Our target is the molecular chaperone Tir, from Terriglobia.

Target sequence: MTATTSPQLGQIHALLAERGYQVSEPAADTLKITEVQSGVSLQAVLQGEILFLSLACITVPEAAITPEIMALMLAANNGISTSFFQLHDAGGGNVTVTLDNFCKLQEMGADDEDDILSCVHFLLVDVMAARHLLADLKG

Starting nanobody, numbered sequentially along the chain: QVQLQESGGGLVQPGGSLRLSCAASGSTFSISFMGWYRQAPGKQRELVAAINSVGRAAYADSVKGRFTISRDNAKNTVYLQMNSLKPEDTAVYYCTAYDLLGLTQYWGQGTQVTVSS

In silico complex, binder last:
């Protein structure tokens, strides 16, 4: 299997950097995107013409993710409008709660730039709502 | 560690249909999305379809409207329903799963799909 970085990733990198994000490439076809003012980071991976994004909200012991917390994360009126929660095994009996989304690219046409910027923006907005929703996990 | 097992490939006439299955086992809790790639002889591997944990799907333009990806979360299995098959769809189809937080991609062994008259 050949792991090569697509030309589209470089265009996405440049777009985000031009708009003021701090951007690095920790692996093939992968971006780490940081909003400088808040310090919040998210990761994106390009698979074909689909950009998948994930923003880590919090890592907690697995036991802290109670049925009540899971119900909050799934509730229709929980303030999370464009992304969705996911749980990830973080090892050592811990889980990481992420907010995820994706966008489909059309060979980096004009609409793609807006879609990418919106996807990143709405994840950053949603993490603020997620912080309020999950405040009790931090104790 | 995630293991992926594909099934459902075979020989079919143009215009026919096949359904591929991919069962995931192991550390499946961490999988962010699953999907299908294909590779025809002499060509680069290309994404066909992907589906995330909440059932939102995306497709390559070449298969949109003909292929449908779906997921049974209880079985950790994804399916690719392939309709209106064309000779150009002939390829080895690989199931993939991605742990986005860990930046790790898993692959199945592949299943051959051959569309010929």
């Amino acid at each position: 299997m050949t792991a090569t970085t697509s030309p589209q990733l470089g265009q996405i990198h440049a777009l985000l950097a031009e708009r003021g994000y701090q951007v690095s490439e920790p692996a093939a076809d992968t971006l780490k995107i940081t909003e400088v003012q808040s310090g919040v980071s998210l990761q994106a991976v390009l698979q074909g013409e689909i950009l998948f994004l994930s923003l880590a909200c919090i890592t907690v012991p697995e036991a802290a993710i109670t049925p009540e917390i899971m119900a909050l994360m799934l509730a229709a009126n929980n303030g999370i409008s464009t992304s969705f929660f996911q749980l990830h095994d973080a090892g050592g009996g811990n889980v990481t709660v992420t907010l995820d989304n994706f966008c489909k690219l059309q060979e980096m046409g004009a609409d793609d730039e807006d879609d990418i910027l919106s996807c990143v923006h709405f994840l950053l907005v949603d993490v603020m709502a997620a912080r309020h929703l999950l405040a009790d996990l931090k104790g | 560690q995630v293991q992926l097992q594909e099934s459902g490939g075979g020989l079919v006439q143009p215009g026919g249909s096949l359904r591929l299955s991919c069962a995931a086992s192991g550390s499946t809790f961490s999988i962010s999305f699953m999907g299908w790639y294909r590779q025809a002889p002499g060509k680069q591997r290309e994404l066909v379809a992907a589906i995330n944990s909440v059932g939102r799907a995306a497709y390559a333009d070449s298969v949109k409207g003909r292929f449908t990806i779906s997921r049974d979360n209880a079985k950790n299995t994804v399916y690719l329903q392939m309709n209106s098959l064309k000779p150009e769809d002939t390829a080895v189809y690989y199931c993939t799963a991605y742990d986005l937080l860990g930046l790790t991609q898993y692959w199945g062994q592949g299943t051959q799909v051959t569309v010929s008259s």

Every structure and outcome here is a computed prediction, with nothing measured in the lab.

In trial 1, introducing F29L, S53R and Q105L into the binder sharply lowers its predicted affinity. Beforehand, binder Phe29 rests against target Leu87, His88 and Asp89, Ser53 grazes target Phe84 and Gln86, and Gln105 hydrogen-bonds to target Gln47. The variant cannot be placed reliably, and we cannot single out a cause. The starting design remains the running best.

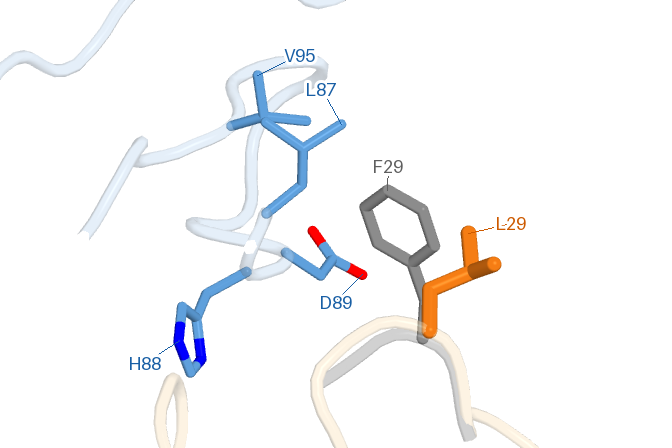
F29L, overlaid on the earlier pose, with the old side chain gray, the new one orange, and target Leu87, His88, Asp89 and Val95 blue. Here and below, any dashes link polar atoms that lie close in one sampled model; only those that persist from model to model count as bonds in the text.

Trial 2 takes F29L alone. All told, this variant is predicted to bind more strongly, and it becomes the running best. In CDR1, leucine keeps target Asp89 but gives up Leu87 and His88, so the contacts don't explain the gain. The earlier loss now seems to involve S53R, Q105L or both.

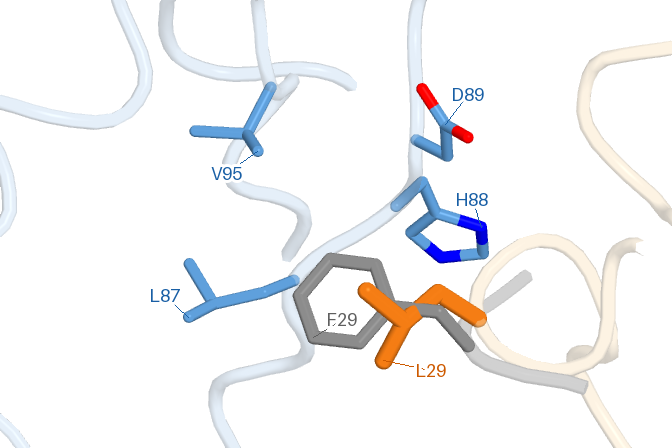
F29L beside target Leu87, His88, Asp89 and Val95.

Trial 3 gives us mutant L29M, L100M, G102A; predicted binding is enhanced. Binder Met29 regains target Leu87. In CDR3, Met100 loses leucine's backbone hydrogen bond to target Gln43 but adds Ala44 to its packing against Val45, Phe52, Leu53 and Ser54. Binder Ala102, like the glycine, makes no lasting contact. Flexible methionine may fit these strands better, though no mutation is isolated. We carry all three forward.

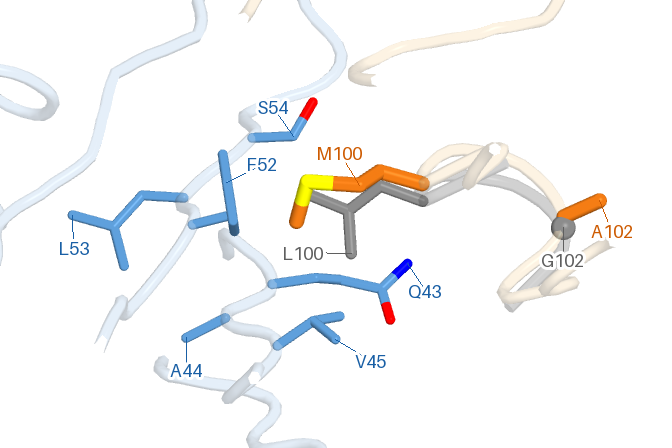
L100M and G102A with target Gln43, Ala44, Val45, Phe52, Leu53 and Ser54.

In trial 4, introducing Y98F, M100L and Q105L greatly lowers predicted affinity, leaving no dependable pose. These CDR3 mutations take the hydroxyl from Tyr98, next to target Val45, undo the new methionine, and remove the amide that bonds to target Gln47. Earlier designs tolerate Leu100, so suspicion falls more on Q105L, shared with trial 1.

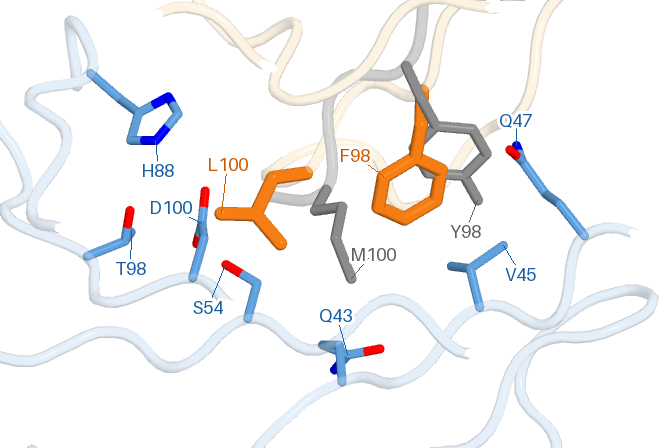
M100L and Y98F near target Gln43, Val45, Gln47 and Ser54.

Trial 5 is F33G. All told, the variant binds far more weakly in the prediction and finds no clear position. In the running best, CDR1's Phe33 lies against target Gln47 and Phe52. Glycine probably leaves a hole there and may also loosen the loop.

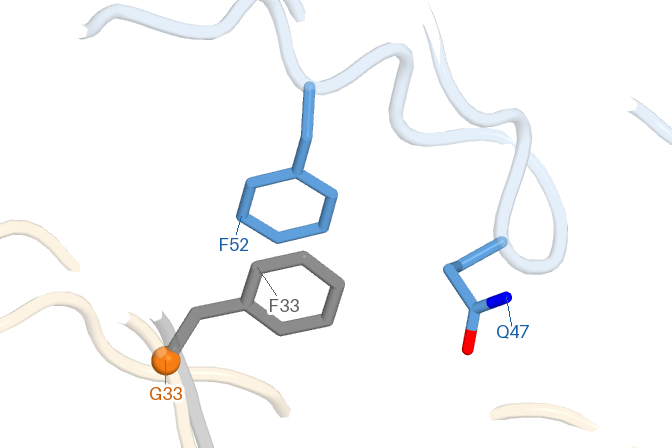
F33G, overlaid on the earlier pose, with target Gln47 and Phe52.

Trial 6 brings mutant V54Y, A58V, M100V; predicted binding is greatly diminished. In CDR2, Val54 normally meets target Phe84, and Ala58 meets target Ile50 and Phe102. Larger side chains might crowd those spots, while valine lacks the reach of binder Met100. Without a trustworthy pose, these remain guesses.

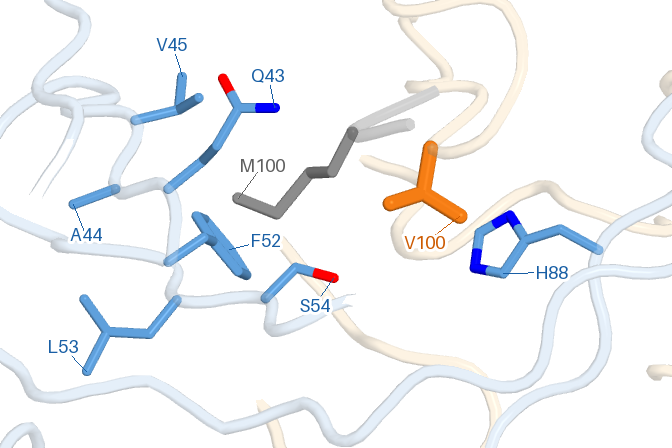
M100V, overlaid on the earlier pose, near target Ala44, Val45, Phe52 and Ser54.

In trial 7, introducing S32Y, N52D and Y59H lowers predicted affinity steeply. CDR1's new Tyr32 reaches target Phe52 and Asp100, but in CDR2, Asp52 loses target Phe84 and His59 loses the backbone hydrogen bond to target Lys104. Hydrogen bonds from binder Ser30, Ile31 and Arg56 also disappear. The added packing apparently cannot make up for those losses.

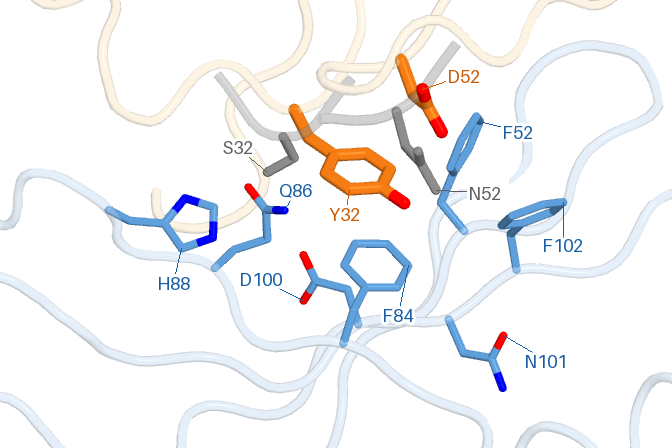
S32Y and N52D among target Phe52, Phe84, Gln86 and Asp100.

Trial 8 is R56L, in CDR2. All told, this variant is expected to bind much more weakly. Leucine keeps target Phe102 and adds Ile50, but cannot make arginine's hydrogen bond to Asn101. The binder shifts, and its Ser30 and Ile31 lose their bonds to target Asp89 and Gln86. Arginine's polar tip may therefore help set the binder's orientation.

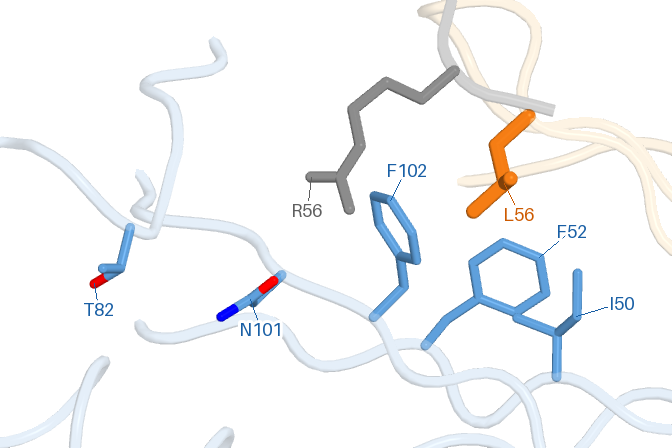
R56L near target Ile50, Asn101 and Phe102.

Trial 9 gives mutant V54N; predicted binding is essentially preserved. Asparagine leans on target Phe84 as valine does, and binder Arg56 gains a hydrogen bond to the backbone of target Phe102. This CDR2 position seems to accept a similarly sized polar residue, but the running best keeps valine.

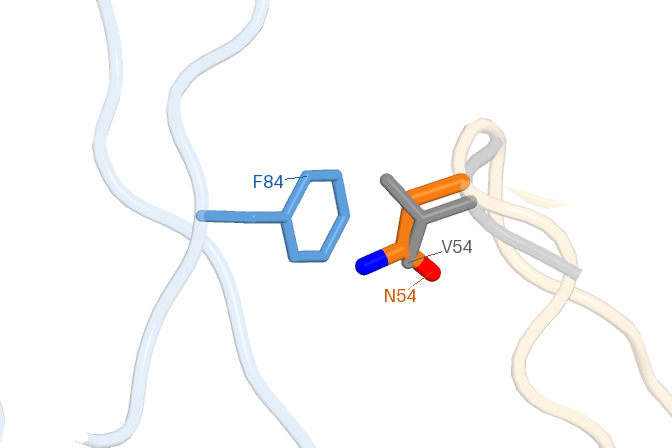
V54N beside target Phe84.

In trial 10, introducing S53D into CDR2 cuts predicted affinity severely, and no convincing pose emerges. In the running best, Ser53 hydrogen-bonds to target Gln86. Aspartate is larger, charged and unable to donate a hydrogen bond from its side chain, any of which could matter.

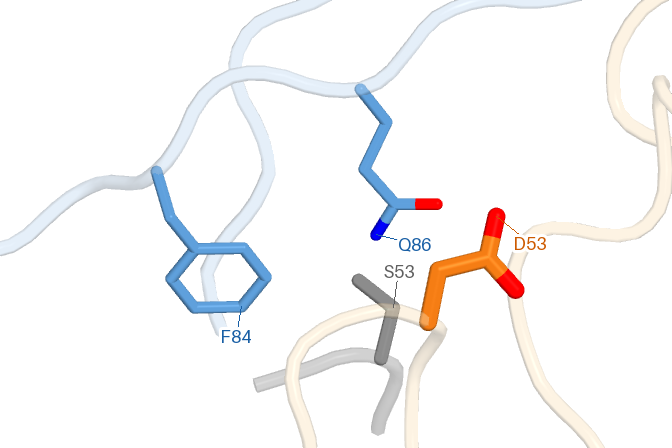
S53D beside target Phe84 and Gln86.

Trial 11 combines S32T, S53R and R56T. All told, the variant is modelled as binding far more weakly. Binder Thr32, like serine, only brushes the target. Arg53 trades the hydrogen bond to target Gln86 for one to the Leu87 backbone, while Thr56 keeps target Phe102 but loses Asn101. Binder Ser30 and Ile31 lose their bonds too, echoing R56L, though we cannot separate the causes.

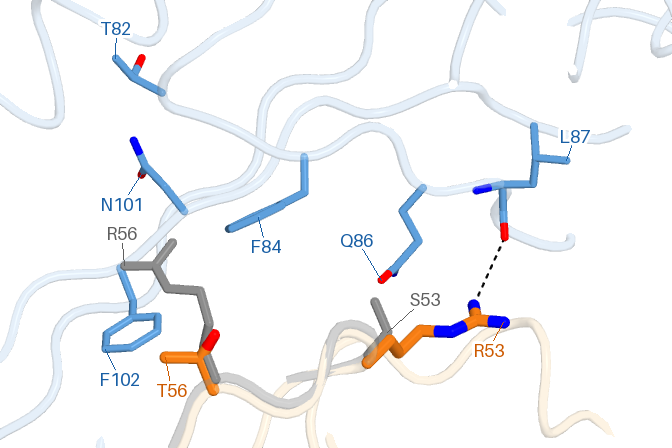
S53R and R56T with target Gln86, Leu87, Asn101 and Phe102.

Trial 12 brings mutant S53Y, Y98H, L101F; computed binding is heavily diminished. The replaced binder residues meet the target at Gln86, at Val45, and at His88 and Thr96, respectively. A bulky ring in place of serine may be hard to accommodate, but the pose is too uncertain to tell us.

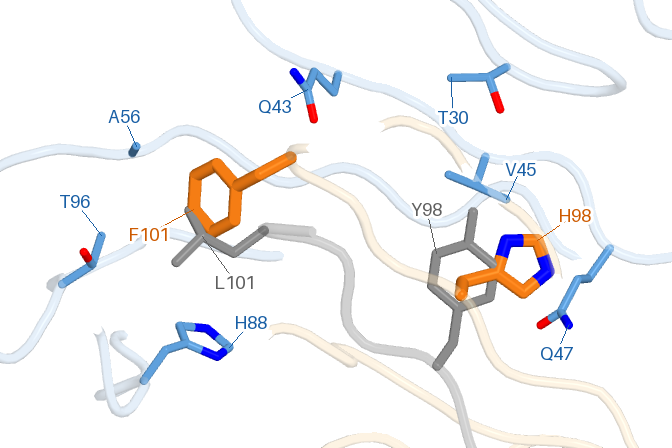
L101F and Y98H near target Val45, Gln47, His88 and Thr96.

In trial 13, introducing M29T, M100L and L101S sharply lowers expected affinity, with no reliable placement. Binder Met29 normally covers target Leu87 and Asp89, and Leu101 covers target His88 and Thr96. Short polar replacements plausibly sacrifice packing in both CDR1 and CDR3, and the return to Leu100 may add to the cost.

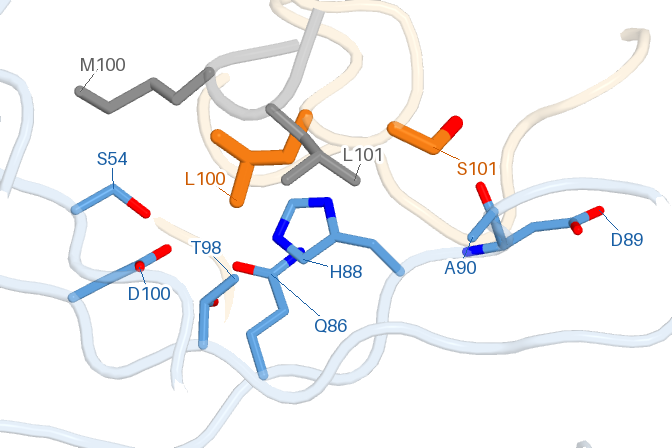
M100L and L101S, overlaid on the earlier pose, near target Ser54, Gln86 and His88.

Trial 14 takes Q105L alone. All told, this variant is predicted to bind much more weakly, and its pose is unresolved. Leucine cannot replace the hydrogen bond from CDR3's Gln105 to target Gln47. Losing that bond could be enough to explain trials 1 and 4, though this doesn't clear their other mutations.

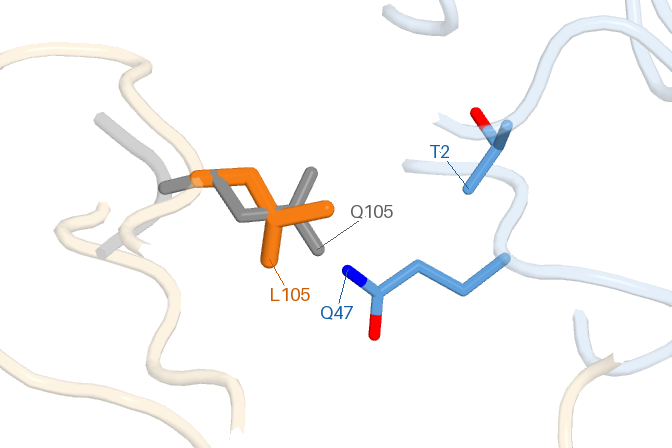
Q105L with target Thr2 and Gln47.

Trial 15 gives mutant S30G, R56K, A58D; predicted binding is greatly diminished. Binder position 30 swaps its hydrogen bond to the target's Asp89 backbone for a backbone bond to His88. Binder Lys56 keeps the positive charge but loses target Asn101. Binder Asp58 exchanges target Phe102 for Lys104 while staying against Ile50, perhaps an awkwardly hydrophobic neighbour for a charge.

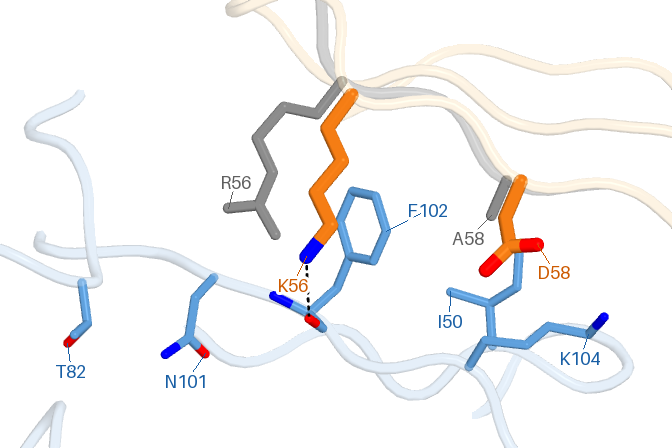
A58D and R56K near target Ile50, Asn101, Phe102 and Lys104.

So our overall best comes from trial 3. It carries F29M, L100M and G102A relative to the start, and is predicted to bind far more strongly than that design.

Final sequence: QVQLQESGGGLVQPGGSLRLSCAASGSTMSISFMGWYRQAPGKQRELVAAINSVGRAAYADSVKGRFTISRDNAKNTVYLQMNSLKPEDTAVYYCTAYDMLALTQYWGQGTQVTVSS

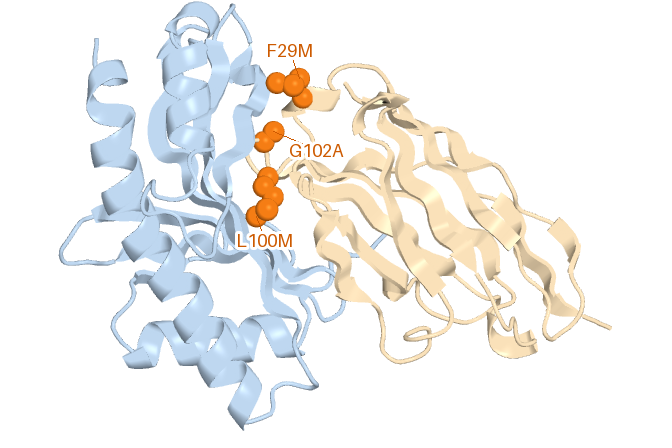
The final complex, with the target pale blue, the binder pale orange, and side chains that differ from the start as orange spheres.

What, then, does this target want? The predictions favor hydrophobic cover across its strands: binder Phe33 against target Gln47 and Phe52, Met100 over target Val45 and Phe52, and Met29 beside target Leu87. The methionines are supported only as a package with Ala102. The case for keeping binder Ala58 small and Leu101 aliphatic likewise rests on combined mutations.

Around that packing, the predictions favor specific polar partners: the binder's Gln105 amide for target Gln47, its small Ser53 hydroxyl for target Gln86, and its long Arg56 for target Asn101. They also favor keeping the hydrogen bonds from binder Ser30 and Ile31, while position 54 can hold valine or asparagine. Avoid stripping away the binder's Phe33 ring, putting aspartate or probably anything bulky at 53, and trading the hydrogen bonds at 56 or 105 for a hydrophobic side chain.